# Shaping a nanobody against an Enterobacteriaceae oxidoreductase

The starting design is a 126-residue nanobody (VHH) that sits with its CDR3 along a strand of the target, an oxidoreductase from Enterobacteriaceae, or possibly one domain of it. Every structure and binding effect described here is inferred by computation, not observed in an experiment.

Target sequence: MIRFAVVGTNWITKQFVDAAHETGKYKLTAIYSRSLEQAQAFAKDYPVEHLFTSLDELAQSPDVDAVYIASPNSLHFPQTRCS

Starting nanobody: QVQLQESGGGLVQAGGSLRLSCAASGSTISNYPVGWYRQAPGKEREFVAGISSDGSTIYADSVKGRFTISRDNAKNTVYLQMNSLKPEDTAVYYCAVSDFGLFFLNGGGEEFYDYWGQGTQVTVSS

A model of the two together, with the target as the first chain:
Amino acid sequence: MIRFAVVGTNWITKQFVDAAHETGKYKLTAIYSRSLEQAQAFAKDYPVEHLFTSLDELAQSPDVDAVYIASPNSLHFPQTRCS
Amino acid sequence: QVQLQESGGGLVQAGGSLRLSCAASGSTISNYPVGWYRQAPGKEREFVAGISSDGSTIYADSVKGRFTISRDNAKNTVYLQMNSLKPEDTAVYYCAVSDFGLFFLNGGGEEFYDYWGQGTQVTVSS
């Protein structure tokens, strides 16, 4: 089980979390946002153990194996790479 | 297809500085997260620094305060400024583009990156 954090709380991030959980191989354990209020709002739909407003604290967390950082074009890459 | 080419490595004395470049060709990388990784002899490849498309940065604890990642989208290039270099920083440095925006902070995630550079050697002598 790969434990991951998200950097940001936008629509692309939400789509990634949903897809990752459907695989059964990834678990969201942390949310980073510059705004604690935005992280808390995201956590209402995606409960996690940790909220961070410091990327340094996120990077040092022992409960995070990987970090998702959304790109505006992340859903536009060729579909063959996902299979 | 994107191709990544690292440059800027070399031999430097402890306390010195180097600036690594990761130049991309074949496709624009300005909208994708880019990371720097390194691998010392006999060790696993480890995360060094990452930069998002919006300019947010994340650093490994071992390099924080000494290394700075940046991007120049007009040149389709990502940089790693390395200051106060230590012998422990000796490694081959790689840049990678994450298609899905996922970076592994610990070893074991290399198969999830499809676009890696060839690496550039950094050697820090005492």
């Amino acid at each position: 089980m790969i434990r991951f954090a998200v950097v940001g709380t936008n629509w692309i991030t939400k789509q990634f979390v949903d897809a990752a959980h459907e695989t059964g191989k990834y678990k969201l354990t942390a949310i980073y946002s510059r705004s604690l209020e935005q992280a808390q709002a995201f956590a209402k739909d995606y409960p996690v153990e940790h909220l961070f407003t410091s990327l340094d604290e996120l990077a040092q967390s022992p409960d995070v194996d990987a970090v998702y950082i959304a790109s505006p074009n992340s859903l536009h890459f060729p579909q063959t790479r996902c299979s | 297809q994107v191709q990544l080419q690292e440059s800027g490595g070399g031999l430097v004395q402890a306390g010195g500085s180097l600036r690594l470049s990761c130049a991309a060709s074949g496709s624009t990388i300005s909208n994708y997260p880019v990371g720097w990784y390194r691998q010392a002899p006999g060790k696993e490849r480890e995360f060094v620094a990452g930069i998002s498309s919006d300019g947010s940065t994340i650093y490994a604890d071992s390099v924080k305060g000494r290394f700075t990642i940046s991007r120049d989208n007009a040149k389709n290039t990502v940089y790693l400024q390395m200051n106060s270099l230590k012998p422990e920083d000796t490694a081959v440095y790689y840049c990678a583009v994450s298609d899905f925006g996922l970076f592994f902070l610990n070893g074991g995630g290399e198969e999830f990156y499809d676009y890696w550079g060839q690496g550039t050697q950094v050697t820090v002598s005492s």

Residues are numbered sequentially along each chain, without an antibody numbering scheme.

CDR3 pairs with the target much as an extra strand would: Gly101, Phe103 and Leu105 make backbone hydrogen bonds to target Ile69, Val67 and Asp65, respectively. Between them, Leu102 packs against target Phe16, Ala66 and Tyr68, and Phe104 against target Ile2 and Ala66. Target Arg81 touches binder Phe100 and forms salt bridges with Asp99 and Asp114. CDR1 rests on target Ser71 and Asn73, CDR2 on Ala59, Val67 and Ile69, and the framework reaches target Asp56 and Gln60.

Each mutant is compared with the parent sequence, meaning the best design up to that point.

## 1. Ser53Asn/Leu102Tyr

The predicted effect of Ser53Asn/Leu102Tyr is negative. In the parent, Ser53 of CDR2 only grazes target Ala70, Ser71 and Pro72, while Leu102 lies against target Phe16, Ala66 and Tyr68. The mutant cannot be placed reliably on the target. A bulky, hydroxyl-bearing ring may fit the leucine's site poorly, but the two mutations cannot be separated.

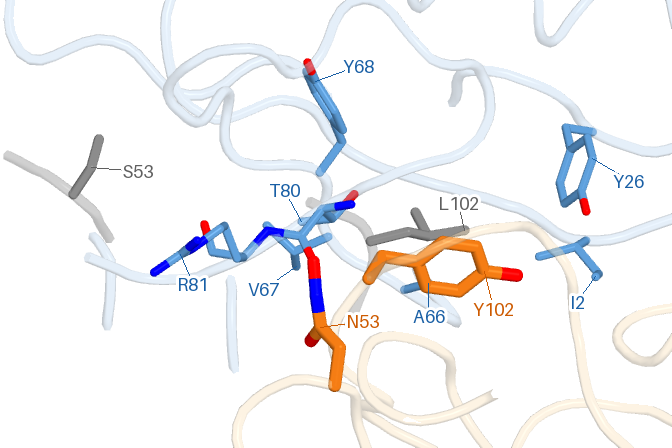
Leu102Tyr and Ser53Asn with target residues including Tyr26, Ala66 and Tyr68, showing old side chains in gray, new ones in orange and the target's residues in blue. Here and below, any dashes link polar atoms that lie close in one sampled model; the description keeps to bonds found in a majority of the models.

## 2. Ser98Asn

Ser98Asn has a positive predicted effect and becomes the parent sequence. Neither side chain holds a steady contact with the target, yet the nanobody shifts. Phe100 gains target Phe16 and Phe112 gains target Tyr26, while Tyr32 loses its packing on target Asn73. The benefit is probably indirect, perhaps through the shape of CDR3.

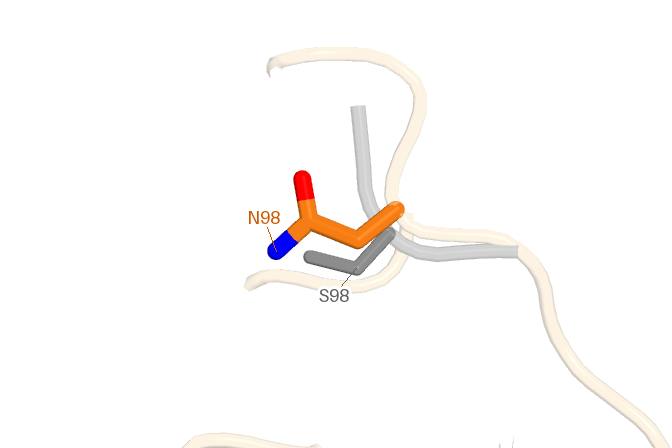
Ser98Asn with the old binder overlaid on the new pose and no target residue near enough to draw.

## 3. Phe100Asp

For Phe100Asp, the predicted effect is neutral, and the parent stays. Phe100 packs on target Phe16, Ala20 and Tyr26. In a shifted pose, the aspartate instead meets target His76 and Phe77 and hydrogen-bonds to the Phe77 backbone, while Tyr32 recovers target Asn73. These new contacts may offset the lost aromatic packing.

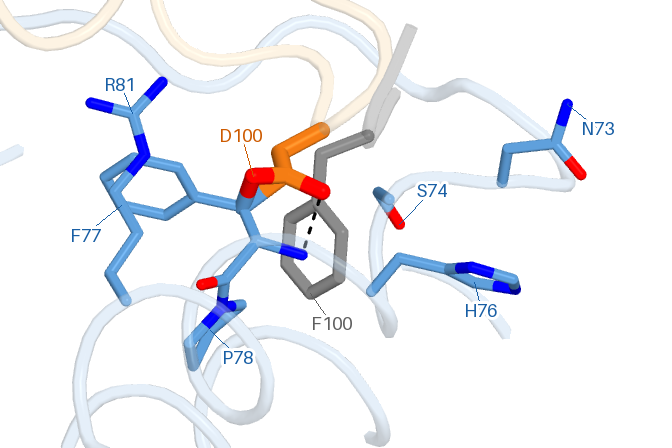
Phe100Asp near target His76, Phe77 and Arg81, with the old binder overlaid on the new pose.

## 4. Phe103Ile

With Phe103Ile, the predicted effect is strongly negative. Isoleucine keeps the backbone bond and packing with target Val67 and adds Ile69. The nanobody moves, bringing Phe100 onto target Ala19 and Thr23 and Asn106 into a hydrogen bond with target Asp65, while Phe112 leaves target Tyr26. These contacts do not explain so large a penalty.

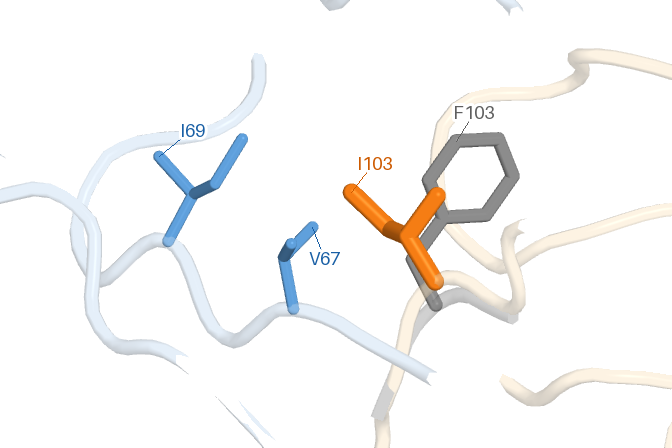
Phe103Ile beside target Val67 and Ile69.

## 5. Tyr59Ser/Phe100Gly

Tyr59Ser/Phe100Gly gives a negative predicted effect. Binder position 59 is marginal either way, brushing target Gln79 before and target Ala59 after. Glycine replaces the ring's packing with faint contact to target Phe16 and Tyr68, and as the pose changes, Leu102 loses target Tyr26 and Phe112 loses target Ile2. Uncompensated loss of packing is plausible, though either mutation could contribute.

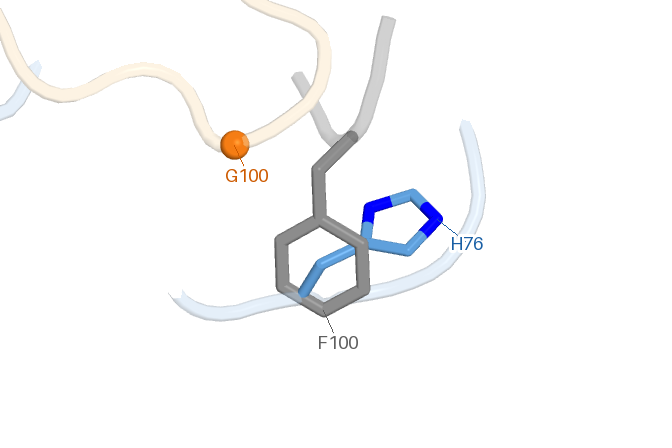
Phe100Gly near target His76, with the old binder overlaid on the new pose.

## 6. Leu102Gly

The predicted effect of Leu102Gly is strongly negative. In this parent, the leucine sits among target Phe4, Phe16, Tyr26, Ala66 and Tyr68, and without it no dependable binding arrangement emerges. Glycine both vacates this hydrophobic pocket and loosens the backbone, so the leucine likely serves as an anchor.

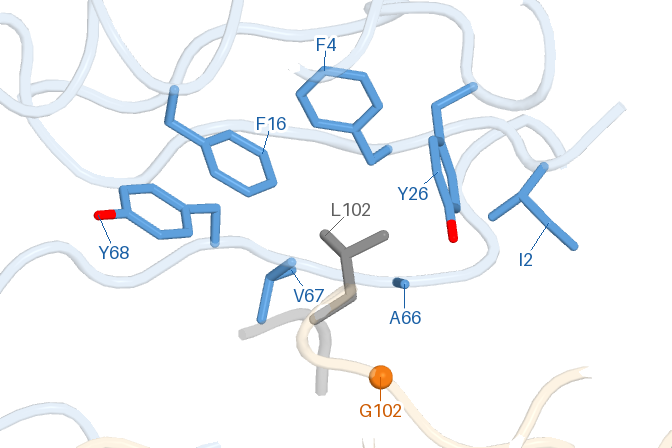
Leu102Gly laid onto the earlier pose, among target residues including Phe4, Phe16, Tyr26 and Tyr68.

## 7. Gly101Glu

Gly101Glu also has a large negative predicted effect. Glycine lightly touches target Val67 and Tyr68, whereas glutamate packs on Tyr68. More contact need not help: a carboxylate here may be partly buried without a compensating charge, or the loop may need glycine's backbone freedom.

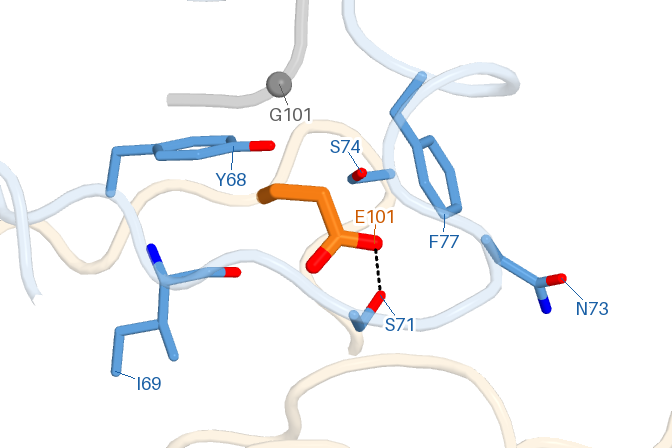
Gly101Glu with target Tyr68, Ile69, Ser71 and Phe77.

## 8. Ser56Ile/Asp114Glu

For Ser56Ile/Asp114Glu, the predicted effect is strongly positive, and both mutations enter the parent sequence. In CDR2, Ser56 gives up a hydrogen bond to the backbone of target Leu75, and isoleucine sits lightly against target Leu55, Ala59 and Val67. Asp114 has no steady partner by this stage, while the longer glutamate just reaches target Arg81.

The nanobody settles differently. Leu105 gains target Ala59 and Val64, Phe100 gains target Cys82, and Phe112 leaves target Ile2 and Tyr26. Better seating on the nonpolar patch around target Ala59 may explain the gain, but neither mutation can take the credit alone.

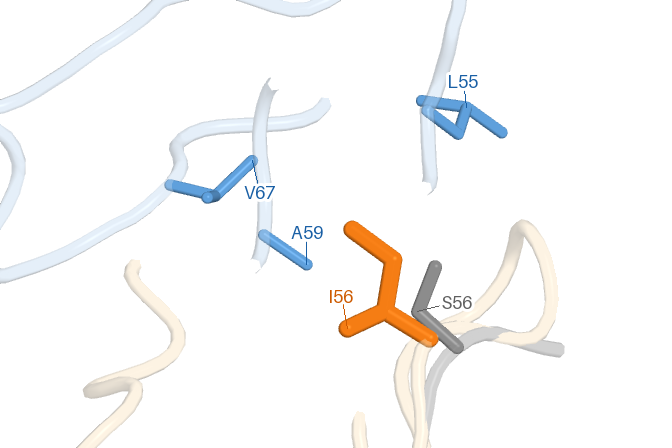
Ser56Ile near target Leu55, Ala59 and Val67, with the old binder overlaid on the new pose.

## 9. Tyr32His/Leu102Val

Tyr32His/Leu102Val carries a strongly negative predicted effect. In CDR1, histidine turns slight contact into hydrogen bonds with target Ser71 and the Asn73 backbone, and packs on target Leu75. Valine, however, keeps only target Phe16, losing Tyr26, Ala66 and Tyr68. Asp99 and Phe100 also let go of target Arg81. An underfilled pocket would fit the glycine result, although the histidine's share is unknown.

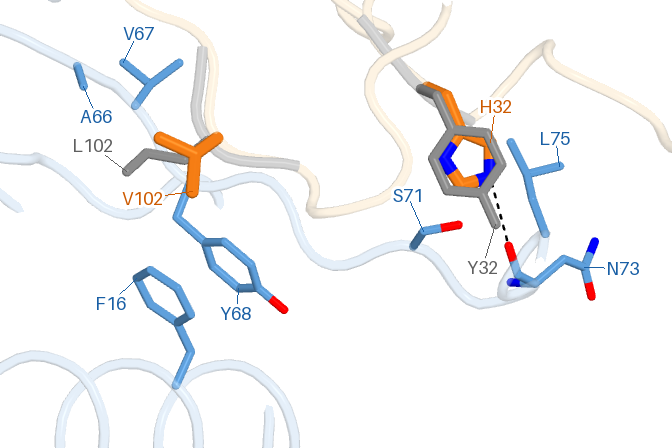
Leu102Val and Tyr32His with target residues including Phe16, Tyr68, Ser71 and Asn73.

## 10. Asn31His/Leu102Tyr

The predicted effect of Asn31His/Leu102Tyr is strongly negative. Asn31 packs on target Pro72 and Leu102 occupies its pocket in the parent, but the mutant finds no convincing placement. Both mutants carrying Tyr102 behave this way, suggesting that tyrosine is too large or polar for the site, though it is never tested alone.

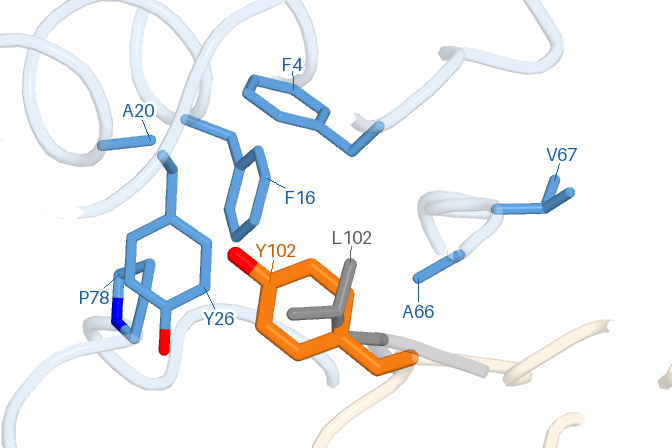
Leu102Tyr among target residues including Phe4, Phe16, Tyr26 and Ala66.

## 11. Thr28Ser/Ile56Ser

With Thr28Ser/Ile56Ser comes a large negative predicted effect. Position 28 in CDR1 has no stable target contact either way, and Ser56 loses the isoleucine's light hold on target Leu55, Ala59 and Val67. Much of the earlier rearrangement reverses: Leu105 leaves target Ala59 and Val64, Phe100 leaves target Cys82, and Phe112 returns to target Tyr26. Ile56 may therefore support that seating, but Thr28Ser confounds the comparison.

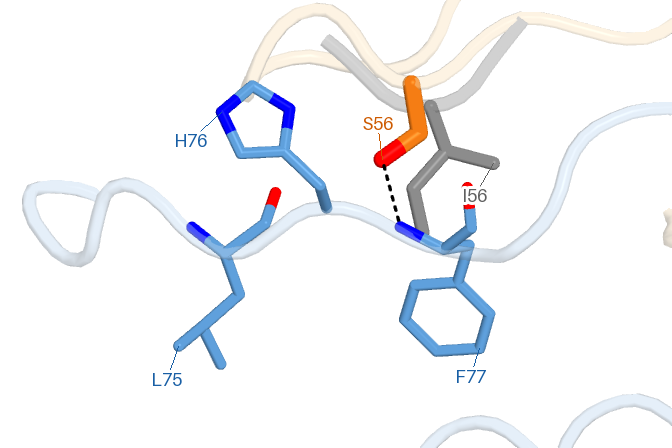
Ile56Ser with target Leu75, His76 and Phe77, the old binder overlaid on the new pose.

## 12. Ser53Thr/Phe104Arg

Ser53Thr/Phe104Arg is strongly negative in its predicted effect. Position 53 remains peripheral, grazing target Ile69 and now Ser71. Arginine loses the phenylalanine's packing on target Ile2 and Ala66 and only skims Asp65 and Ala66.

As the nanobody shifts, Asn98 hydrogen-bonds to target Tyr26, Phe100 trades target Arg81 and Cys82 for Thr23 and Tyr26, and Gly101 loses its backbone bond to target Ile69. A charge on a nonpolar patch is the likelier cause, though it is not isolated.

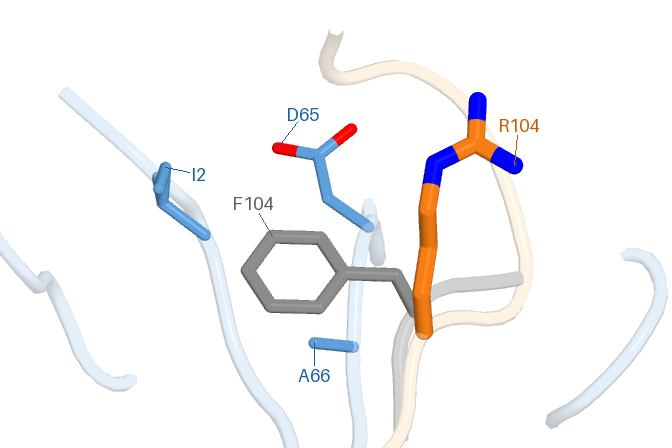
Phe104Arg beside target Ile2, Asp65 and Ala66.

## 13. Thr28Ser/Glu114Asp

For Thr28Ser/Glu114Asp, the predicted effect is strongly negative. Position 28 again has no steady partner. The shorter aspartate loses the slight contact with target Arg81, Phe100 also leaves that arginine, and Phe112 gains target Tyr26. Glutamate's reach may matter, but Thr28Ser is present in both reversion mutants and could contribute to both penalties.

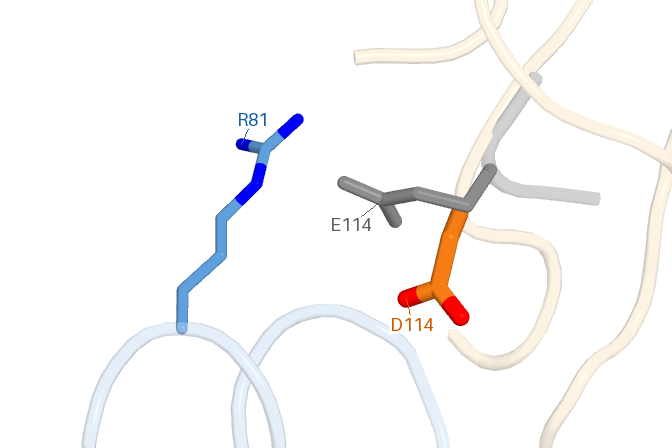
Glu114Asp with target Arg81.

## 14. Asp54Val

The predicted effect of Asp54Val is positive, and it joins the parent sequence. Aspartate at this CDR2 position packs on target Ile69, and valine keeps that contact while adding target Leu55. Replacing a carboxylate with a compact nonpolar group probably suits these aliphatic neighbours, since no charge has to shed its water.

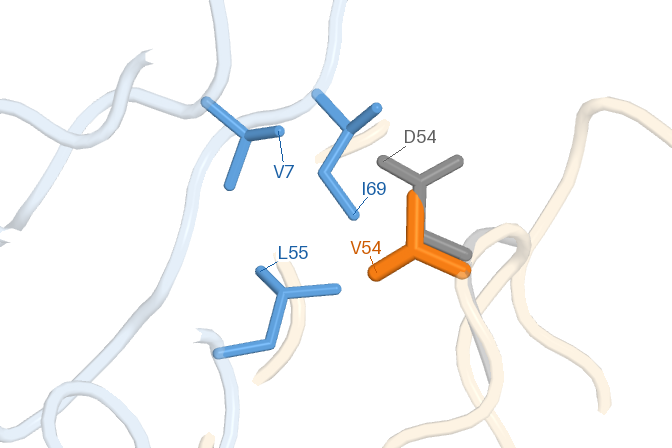
Asp54Val beside target Val7, Leu55 and Ile69.

## 15. Phe103Ser

Phe103Ser produces a strongly negative predicted effect. The backbone bond to target Val67 survives, but neighbouring Leu102 loses target Tyr26. Since isoleucine also keeps that bond and fares poorly, neither the bond nor hydrophobicity alone seems sufficient. The aromatic ring may help organize CDR3, though the target contacts do not establish this.

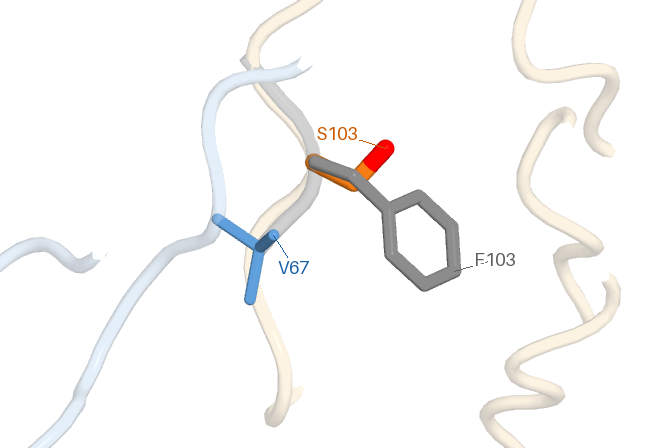
Phe103Ser beside target Val67.

## 16. Tyr32Phe

Tyr32Phe is neutral in its predicted effect and is not carried forward. Without the hydroxyl, the ring packs more fully on target Ser71 and Asn73, which tyrosine only brushes. The hydroxyl appears dispensable, and the closer contact brings no evident gain.

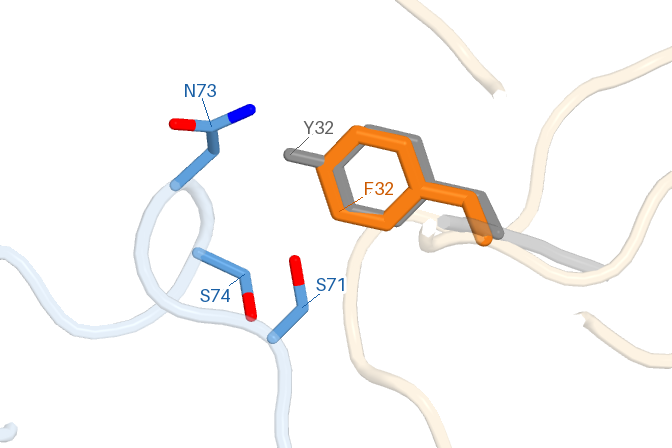
Tyr32Phe near target Ser71, Asn73 and Ser74.

## 17. Asp99Phe

With Asp99Phe, the predicted effect is negligible, so the parent stays. The salt bridge to target Arg81 disappears and phenylalanine finds no lasting partner, while Tyr32 gains a hydrogen bond to target Ser71. Either that bond compensates or the salt bridge contributes little.

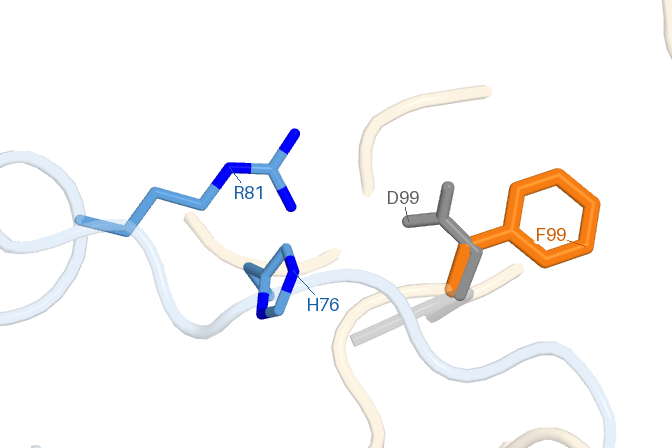
Asp99Phe with target His76 and Arg81.

## 18. Asp99Val

The predicted effect of Asp99Val is likewise neutral, and it is not kept. Valine loses the salt bridge to target Arg81 with no replacement contact. This supports a small net contribution from the ion pair, as is common when water competes for both charges.

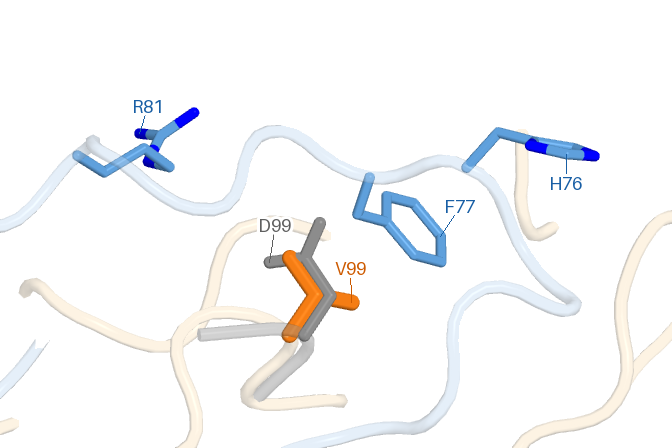
Asp99Val with target His76, Phe77 and Arg81.

## 19. Phe100Pro

Phe100Pro has a strongly negative predicted effect. The phenylalanine now packs against target Phe16, Phe77, Pro78 and Arg81, whereas proline merely grazes target Tyr68. Aspartate, tolerated in an earlier parent, made alternative contacts. Proline offers little in exchange and may also constrain the backbone where the strand pairing begins.

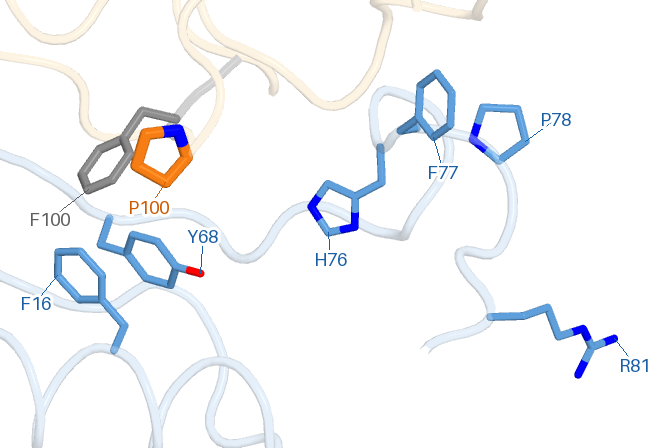
Phe100Pro among target residues including Phe16, Tyr68, Phe77, Pro78 and Arg81.

## The resulting design

The best design is mutant 14, which differs from the start by Asp54Val/Ser56Ile/Ser98Asn/Asp114Glu. Its predicted binding is far better than the starting design's, and its interface is modelled with confidence.

Final nanobody: QVQLQESGGGLVQAGGSLRLSCAASGSTISNYPVGWYRQAPGKEREFVAGISSVGITIYADSVKGRFTISRDNAKNTVYLQMNSLKPEDTAVYYCAVNDFGLFFLNGGGEEFYEYWGQGTQVTVSS

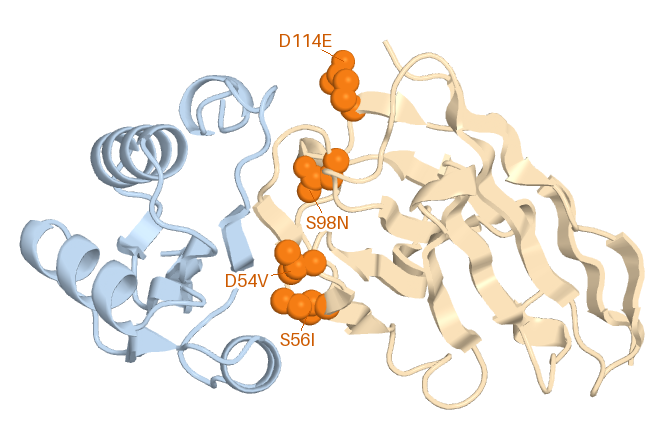
The whole final complex, with the target in pale blue, the binder in pale orange and side chains that differ from the start as orange spheres.

## What this target wants from a binder

The predictions favor a CDR3 that pairs with target Ile69, Val67 and Asp65 through the backbones of Gly101, Phe103 and Leu105. Along it, they favor glycine at 101, phenylalanine at 103 and leucine at 102, filling the pocket of target Phe16, Tyr26, Ala66 and Tyr68. Nonpolar side chains also appear to suit 104, against target Ile2 and Ala66, and 105, against target Ala59 and Val64. Position 100 seems to need a side chain that engages the target, as phenylalanine does and aspartate can.

In CDR2, the predictions favor aliphatic residues facing target Leu55, Ala59 and Ile69: valine at 54 and, less certainly, isoleucine at 56. Asn98 appears to help indirectly, while Glu114 is supported only by paired mutations. Position 32 accepts tyrosine or phenylalanine, and position 99 can do without its salt bridge.

The predictions argue against proline at 100, glutamate at 101, glycine at 102, and isoleucine or serine at 103. Glycine at 100, valine or tyrosine at 102 and arginine at 104 also look unfavorable, though each is seen only alongside another mutation.